User: A tyrosine in a loop stands beside the strands that form most of the site on this target, a phage ABA sandwich domain-containing protein from Brevibacillus. The binder is a nanobody.

Target: MTEQQIIETLATKVMGWEKRDLQELDYWYHDGKVICRRGNWNPLQNKADAWMIVKKLEQEFDAVCLMKEGEEWRFYVGRYDADEYEATAPTAQEAICNVAIKAVEATE

Starting nanobody: QVQLVESGGGLVQPGGRLRLSCAASGFTGPAFYRQWYRQSPGTERELVAAIFIKSGKTDYGDSVKGRFTISRDNAKTTVYLEMNSLKPEDTATYYCSAIYGREQYWGRGTQVTVSS

Predicted structure:
């Protein structure tokens, strides 16, 4: 997947956001509200954007944890007596996004 | 109350072995990810070994691969670290930790000293 495809998958499948165009401007929308310009949200690079994904996953999973393990980061999510997903990456943002992608792809 | 209690630390000669235990209590379900970390004075805490309690999948720090083994008991409440071929550089305080819910929990640590 390209970086843009990952960002769009996370916005639509994890966050539940919709694309809206208004007067040649591109936005993410949810529940009739503008969330942000589409180009202003990048959870692969921005920690605050990645943390929005963490907070969303906390609503769905019983365990959610980000861990520093030497030079890499590990992110873990799991449900009691069900699925679990984990990934390691050089940055916390990448670890979070990689796990979120695994989780939504497993349900499709 | 969630508690993790380490035991089994001590003084051992180079080439020796130790078995650390980490007993968990106060969890209302399985801890998902259990780890051993270690820290020497003046260094950062480093991952030694980890186990996913459901799957049994394990992971190890490069410096201990082949010498240390993480395992769990049948009840999945106690996690062990079997340490073989111990070296002076293994001297550290060893901490167990667990992921449960939204938090990472830590024990108080147990000292391992490898010296002749």
């Amino acid at each position: 997947m390209t970086e843009q495809q990952i960002i769009e998958t996370l916005a639509t499948k994890v966050m539940g956001w919709e694309k809206r165009d208004l007067q040649e401007l591109d936005y993410w929308y949810h529940d009739g509200k503008v969330i942000c310009r589409r180009g202003n949200w990048n959870p692969l690079q921005n920690k605050a954007d990645a943390w929005m994904i963490v907070k969303k996953l906390e609503q769905e999973f019983d365990a959610v944890c980000l861990m520093k393990e030497g030079e890499e980061w590990r992110f873990y999510v799991g449900r009691y007596d069900a699925d679990e997903y984990e990934a390691t990456a050089p940055t916390a943002q990448e670890a979070i996004c990689n796990v979120a992608i695994k989780a939504v792809e497993a349900t499709e | 109350q969630v508690q993790l209690v380490e035991s089994g630390g001590g003084l051992v000669q180079p080439g020796g072995r130790l078995r650390l235990s980490c007993a968990a209590s106060g969890f209302t379900g399985p801890a998902f990810y259990r780890q051993w970390y270690r820290q020497s004075p003046g260094t950062e805490r480093e991952l030694v070994a980890a186990i996913f309690i459901k799957s049994g999948k394990t992971d190890y720090g490069d410096s201990v691969k082949g010498r240390f083994t993480i395992s769990r008991d049948n009840a999945k409440t106690t996690v062990y670290l079997e340490m073989n071929s111990l070296k002076p550089e293994d001297t550290a305080t060893y901490y167990c930790s667990a992921i449960y819910g939204r938090e990472q929990y830590w024990g108080r640590g147990t000292q391992v000293t490898v010296s002749s």

How do they meet?

Expert: The structures and all effects on binding are a model's predictions, with no assay behind them. Numbering is sequential along each chain, not by an antibody scheme.

That tyrosine is the target's Tyr80, touched by Pro30 and Phe32 of the binder's CDR1 loop. CDR2 meets the target around Arg74, Tyr76 and Glu86, while CDR3 lies along the strand carrying target Val64 and reaches Glu58 in a helix.

User: What happens with P30R in CDR1 plus Y100R and R102P in CDR3?

Expert: The variant is less likely to bind, by the model. Binder Pro30 and Tyr100 both contact target Tyr80, and binder Arg102 hydrogen-bonds to the backbone of target Glu58 and Asp62. Proline cannot donate such bonds, but the variant has no reliable placement, so its new contacts are unknown.

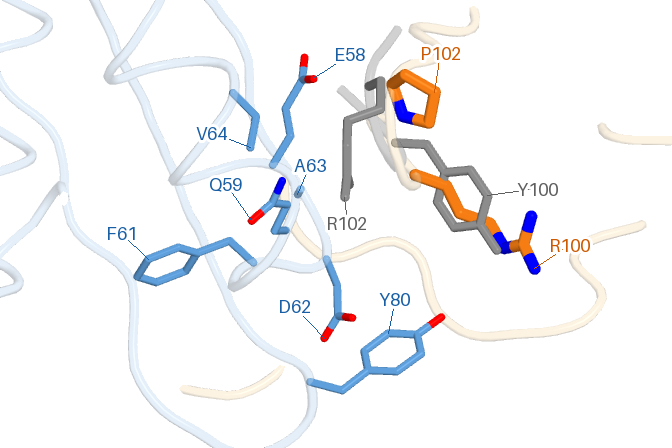
R102P and Y100R near target Glu58, Asp62 and Tyr80, with old side chains gray, new ones orange and target residues blue. Dashes in these pictures mark polar contacts in a single prediction; only those that persist from model to model count as bonds in the text.

User: And F32W, S55D and G101E, one in each CDR?

Expert: These swaps are predicted to be harmful, and no clear pose emerges. Binder Phe32 nestles among target Ala63, Tyr76 and Gly78, where tryptophan may be too large. The new acids could also be repelled by target Glu84 and Asp62.

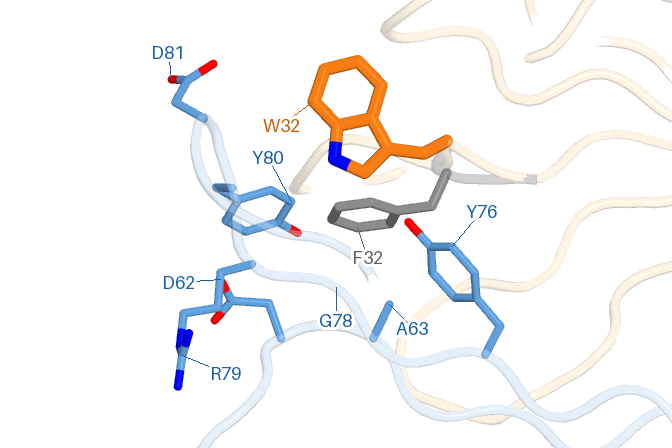
F32W overlaid on the earlier pose, among target Ala63, Tyr76, Gly78 and Tyr80.

User: What about F52K and D59Q in CDR2, with R102W?

Expert: The model makes binding less likely. The binder gives up Phe52's packing against target Tyr76, Asp59's salt bridge to target Arg74, and Arg102's hydrogen bonds. What replaces them is unclear, because the docking is uncertain.

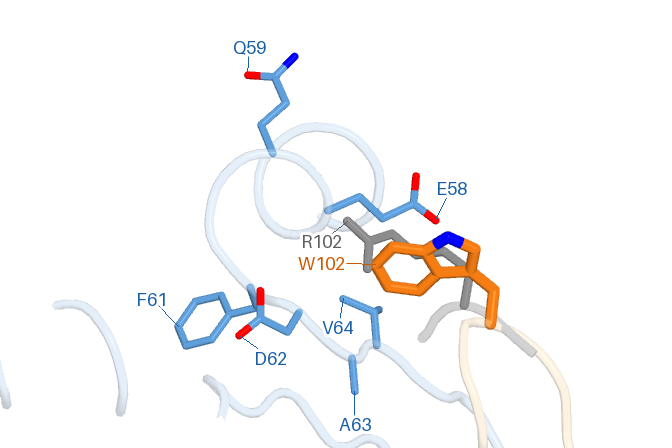
R102W beside target Glu58, Asp62 and Val64.

User: How does G101R do alone?

Expert: It is predicted to be harmful. Binder Gly101 makes a backbone-to-backbone hydrogen bond with target Val64, whereas the arginine variant finds no settled position. Such a close approach probably leaves little room for a side chain.

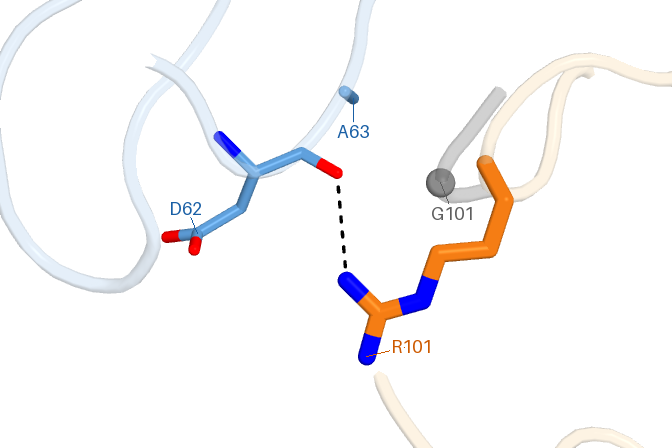
G101R beside target Asp62 and Ala63.

User: What about F52K with R102Y?

Expert: This variant is more likely to bind, by the model, and becomes the working design. Binder Tyr102 hydrogen-bonds to the backbone of target Glu58 and Phe61 and lies against Glu58, Ala63 and Val64, so it offers a flat packing surface while still donating a bond. Binder Lys52 trades contact with target Tyr76 for Glu84 and stays against Glu86, acidic neighbours that may suit its charge.

Elsewhere, binder Tyr33 gains a hydrogen bond to target Glu86, and framework Tyr37 and Glu44 engage target Glu69 and Lys68, respectively. Binder Lys54 loses its bond to target Ala82. Neither swap can take sole credit.

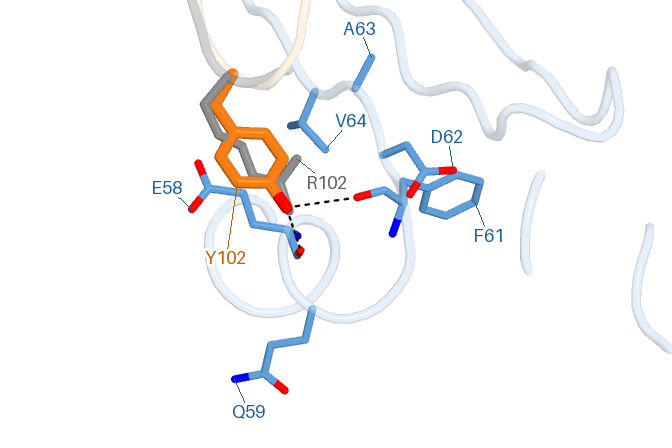
R102Y beside target Glu58, Phe61, Ala63 and Val64.

User: From there, what do Y33R, I99P and Y102R do?

Expert: They are predicted to be very harmful, leaving no dependable pose. Binder Tyr33, in CDR1, contacts target Arg74, which could repel an arginine. Binder Ile99, in CDR3, covers target Cys65 and Met67, and proline there may distort the backbone. The ring at 102 goes too.

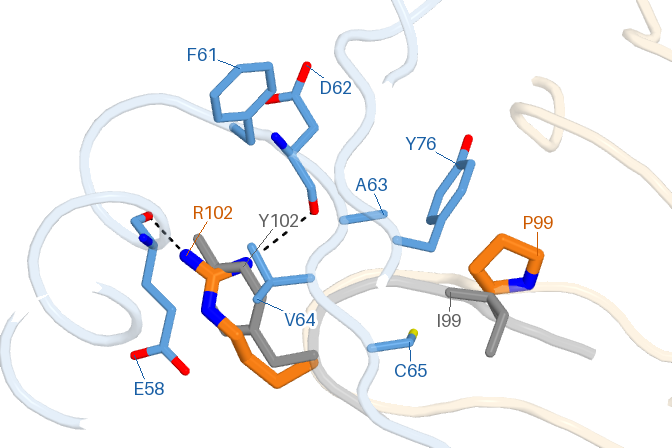
Y102R and I99P near target Glu58, Val64 and Cys65.

User: And F32N by itself?

Expert: Binding becomes far less likely, by the model. Binder Phe32 spans target Asp62, Ala63, Tyr76 and Gly78 through Tyr80, and with asparagine the complex is poorly defined. A small polar amide probably cannot replace that broad aromatic surface.

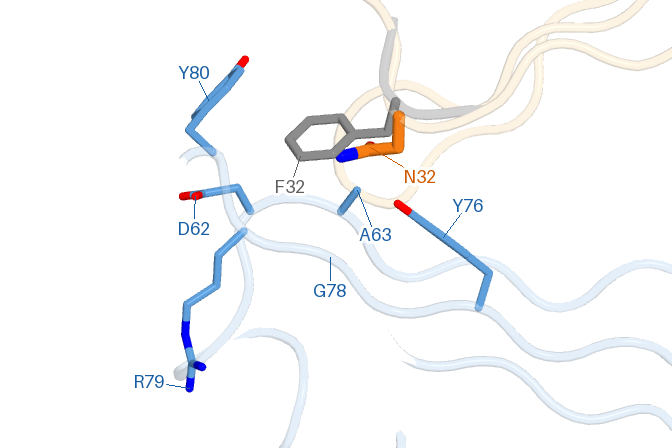
F32N overlaid on the earlier pose, among target Ala63, Tyr76 and Tyr80.

User: How about S55Y and D59I in CDR2?

Expert: The prediction is that they are very harmful. Binder Ser55 only grazes target Glu84, while binder Asp59 pairs with target Arg74. Losing that salt bridge or adding bulk at 55 could be responsible, and there is no trustworthy pose to inspect.

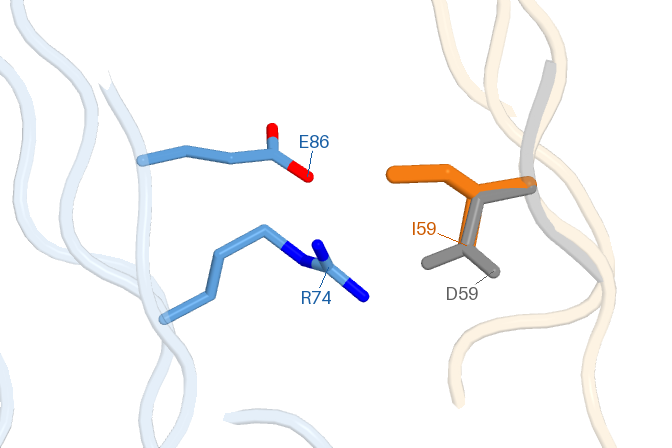
D59I overlaid on the earlier pose, near target Arg74 and Glu86.

User: What if CDR3 takes G101L and Q104M?

Expert: That variant is far less likely to bind, by the model, which cannot place it reliably. Leucine may obstruct the backbone bond to target Val64. Binder Gln104 rests on target Met67, and methionine's own effect there cannot be separated.

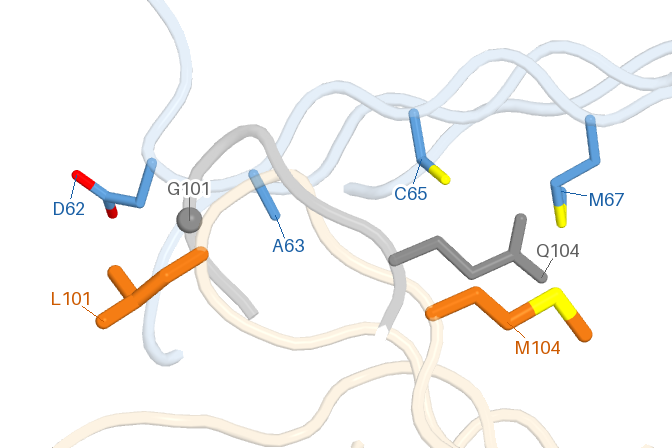
G101L and Q104M near target Asp62, Ala63, Cys65 and Met67.

User: And Y33D with Y102W?

Expert: The pair is predicted to be very harmful, and its contacts are unresolved. Aspartate would replace a ring lying on target Met67, Arg74 and Tyr76 with a negative charge near target Glu86. Tryptophan is bulkier than binder Tyr102 and lacks its hydrogen-bonding hydroxyl.

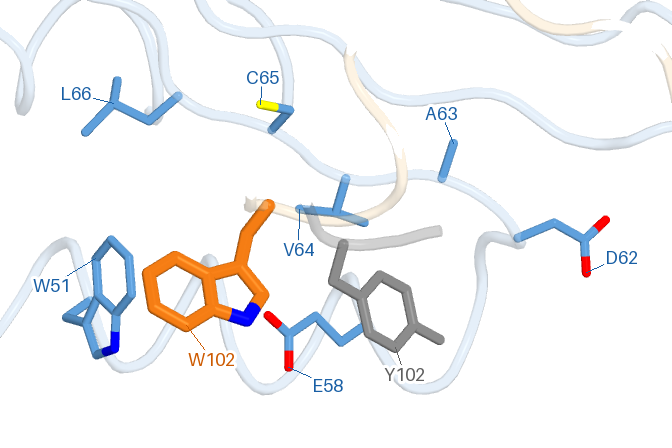
Y102W overlaid on the earlier pose, near target Trp51, Glu58 and Val64.

User: What does G29R do in CDR1?

Expert: It is predicted to be helpful and joins the working design. Binder Gly29 has no consistent contact, but Arg29 lies against target Tyr80, plausibly because its long, flat-ended side chain suits an aromatic ring. The backbone of binder Pro30 gains a hydrogen bond to that tyrosine, and binder Lys54 regains its bond to target Ala82. Binder Tyr33 loses its bond to target Arg74.

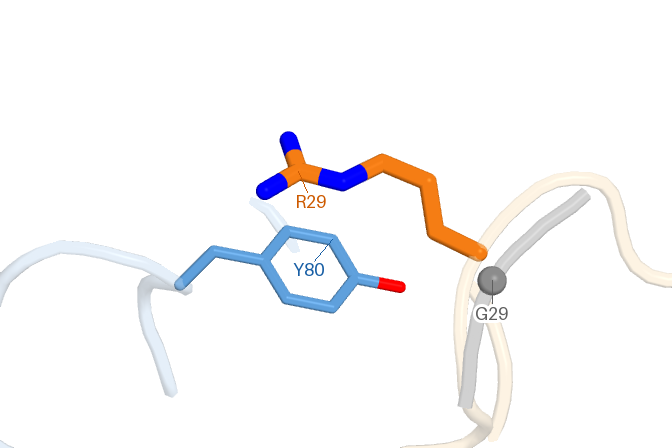
G29R beside target Tyr80.

User: How do R29F and G101L fare?

Expert: By the model, they make binding far less likely, with no clear arrangement of the chains. Phenylalanine could in principle cover target Tyr80 as binder Arg29 does, so crowding at the bond to target Val64 seems the likelier cause, though neither swap is isolated.

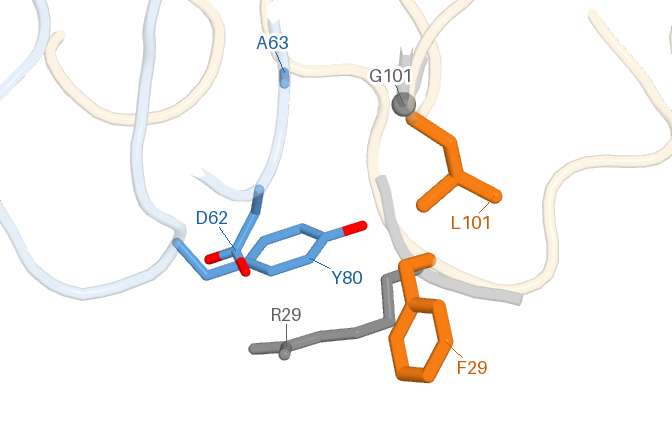
G101L and R29F near target Asp62, Ala63 and Tyr80.

User: What about S55W, G101Y and Y102L?

Expert: Together they are predicted to be very harmful, and the pose is uncertain. Large rings replace small residues near target Glu84 and Val64, while leucine cannot reproduce the hydrogen bonds from binder Tyr102 to target Glu58 and Phe61.

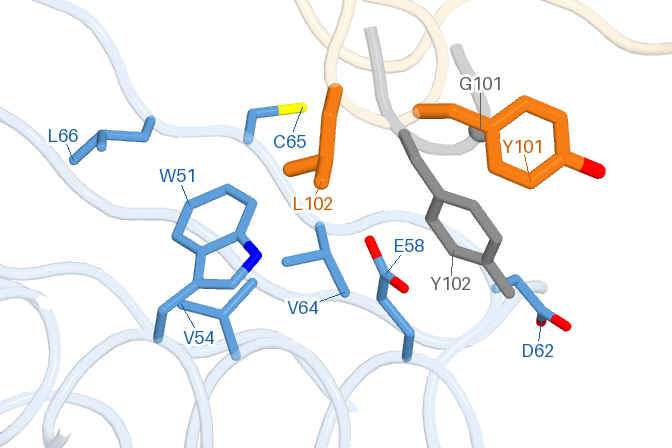
Y102L and G101Y near target Glu58, Asp62 and Val64.

User: And K52N alone?

Expert: This variant is less likely to bind, by the model. In the working design, binder Lys52 lies against target Glu84 and Glu86 and forms a salt bridge with the latter. Asn52 only hydrogen-bonds to Glu84. Being shorter, it probably sacrifices useful contact with Glu86.

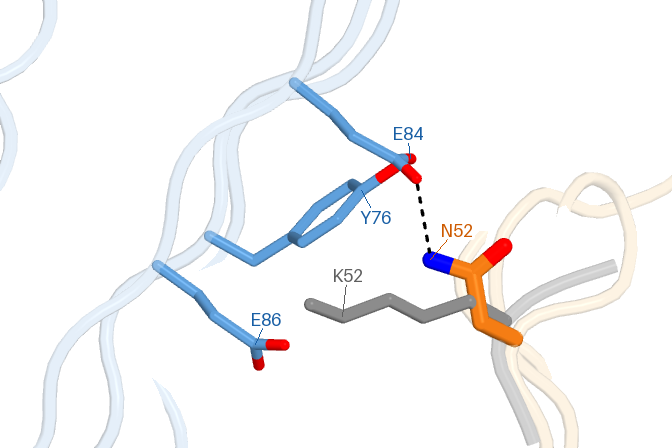
K52N near target Tyr76, Glu84 and Glu86.

User: What happens with I99W and Y102W?

Expert: They are predicted to be very harmful. Binder Ile99 fits against target Cys65 and Met67, and binder Tyr102 against target Glu58 and Val64. The tryptophans may overfill this stretch, although no firm pose shows how.

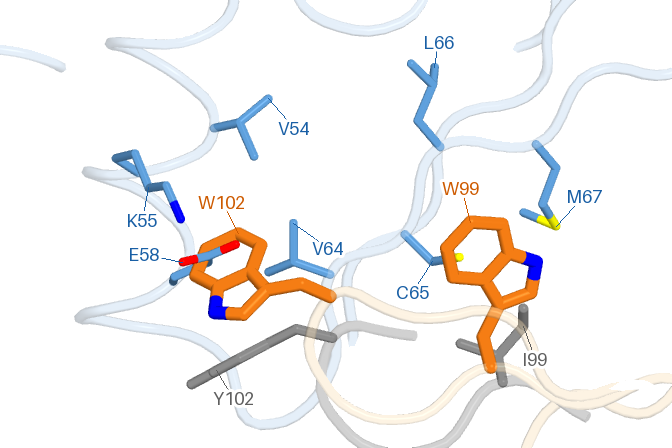
Y102W and I99W overlaid on the earlier pose, near target Glu58, Val64, Cys65 and Met67.

User: And P30I with G101L?

Expert: The model finds this variant far less likely to bind and gives it no definite position. Binder Pro30 may shape CDR1 for its backbone bond to target Tyr80. Leucine at 101 again threatens the bond to target Val64, so the proline's importance stays open.

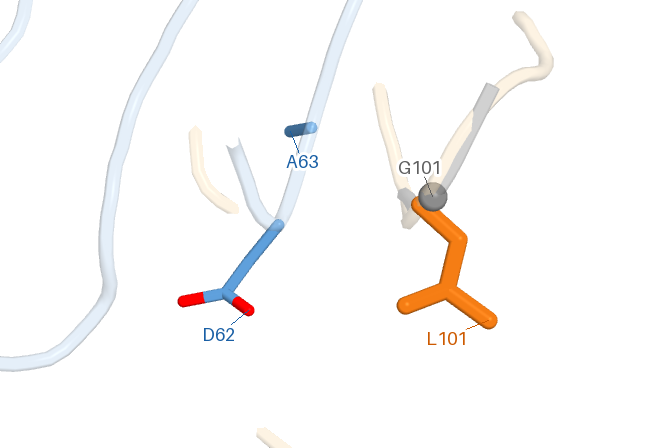
G101L beside target Asp62 and Ala63.

User: How about F32L with Y33F?

Expert: These swaps are predicted to be very harmful. Leucine may cover too little of the surface that binder Phe32 spans, from target Ala63 to Tyr80. Phenylalanine at 33 lacks the hydroxyl that bonds to target Glu86. With no dependable pose, the two effects cannot be told apart.

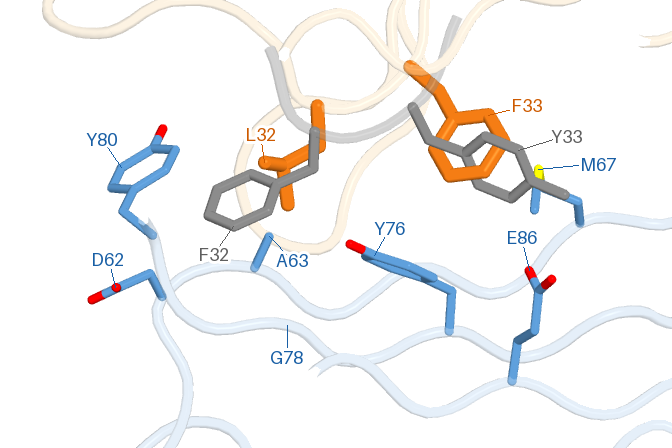
F32L and Y33F near target Ala63, Met67, Tyr76, Tyr80 and Glu86.

User: What do Y33L, K52F and I99V do?

Expert: They are predicted to be very helpful, and all enter the working design. Binder Leu33 keeps only the contact with target Met67, giving up tyrosine's contacts with Arg74, Tyr76 and Glu86. The restored binder Phe52 lies on target Tyr76 and Glu86, while binder Lys57 takes over the salt bridge to Glu86. Binder Val99 covers target Cys65 and Met67 as isoleucine does, and framework Tyr37 loses a hydrogen bond to target Glu69.

Smaller nonpolar residues may let the surfaces settle together around binder Phe52, but the contacts alone do not explain so large a gain or assign it to one swap.

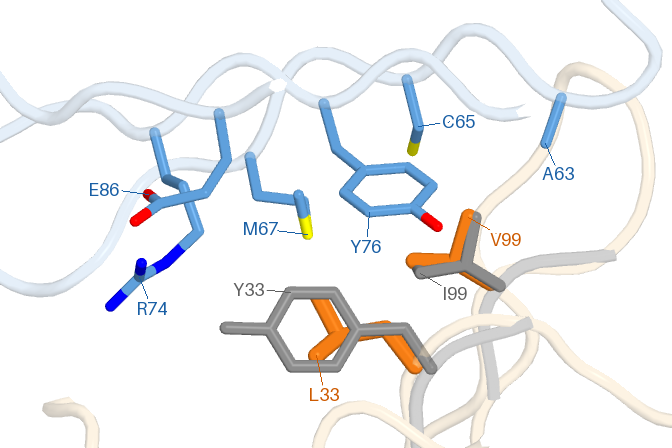
I99V and Y33L near target Cys65, Met67, Arg74, Tyr76 and Glu86.

User: And R29W, K54M and Q104Y?

Expert: Binding is far less likely, by the model, and the variant's placement is uncertain. Binder Lys54, in CDR2, hydrogen-bonds to the backbone of target Arg79, Tyr80 and Ala82, and methionine has no amino group to do so. The new rings may also fit poorly where binder Arg29 meets target Tyr80 and binder Gln104 meets target Met67.

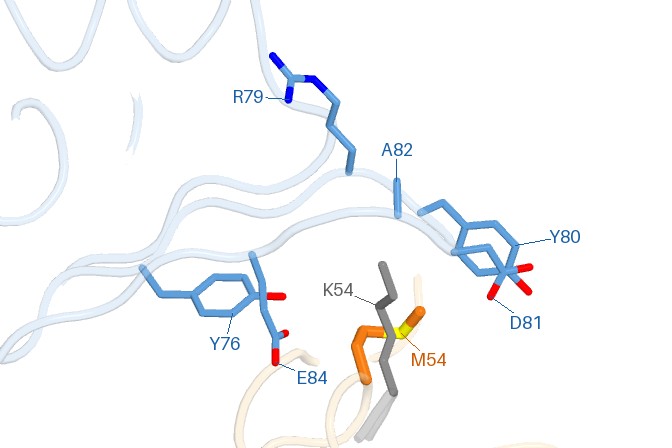
K54M near target Arg79, Tyr80 and Ala82.

User: Which design comes out best, and what does this target want?

Expert: The working design, which differs from the start by G29R, Y33L, I99V and R102Y, is far more likely to bind than the starting nanobody, by the model, and its interface is confidently predicted.

Best design: QVQLVESGGGLVQPGGRLRLSCAASGFTRPAFLRQWYRQSPGTERELVAAIFIKSGKTDYGDSVKGRFTISRDNAKTTVYLEMNSLKPEDTATYYCSAVYGYEQYWGRGTQVTVSS

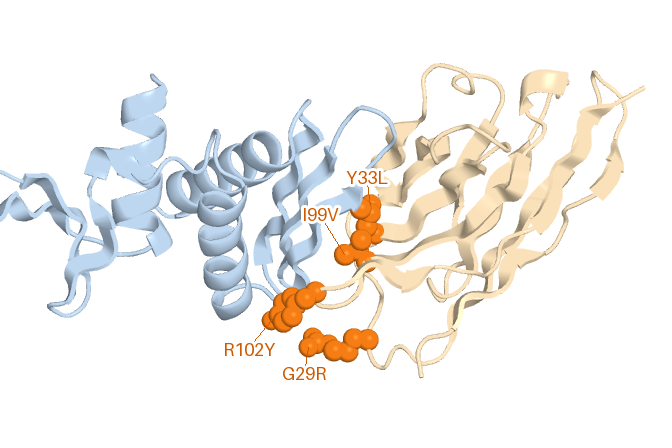
The final complex, target pale blue and binder pale orange, with side chains that differ from the start as orange spheres.

The predictions favor a core of binder Phe32 between target Ala63, Tyr76 and Tyr80, glycine at 101 for the backbone bond to target Val64, and tyrosine at 102 to pack and hydrogen-bond by target Glu58. They also favor, as a set, modest nonpolar side chains at binder 33 and 99 over target Met67 and phenylalanine at 52 on target Tyr76.

Around that core, the preferred design lays binder Arg29 on target Tyr80, bonds binder Lys54 to the nearby backbone, and pairs binder Lys57 and Asp59 with target Glu86 and Arg74, respectively.

The clearest things to avoid in the binder are a large side chain at 101 and a short polar one at 32 or 52. Tryptophan at 99 or 102, a charge at 33, and the loss of Lys54 or Asp59 also look unfavorable, though they appear only alongside other swaps.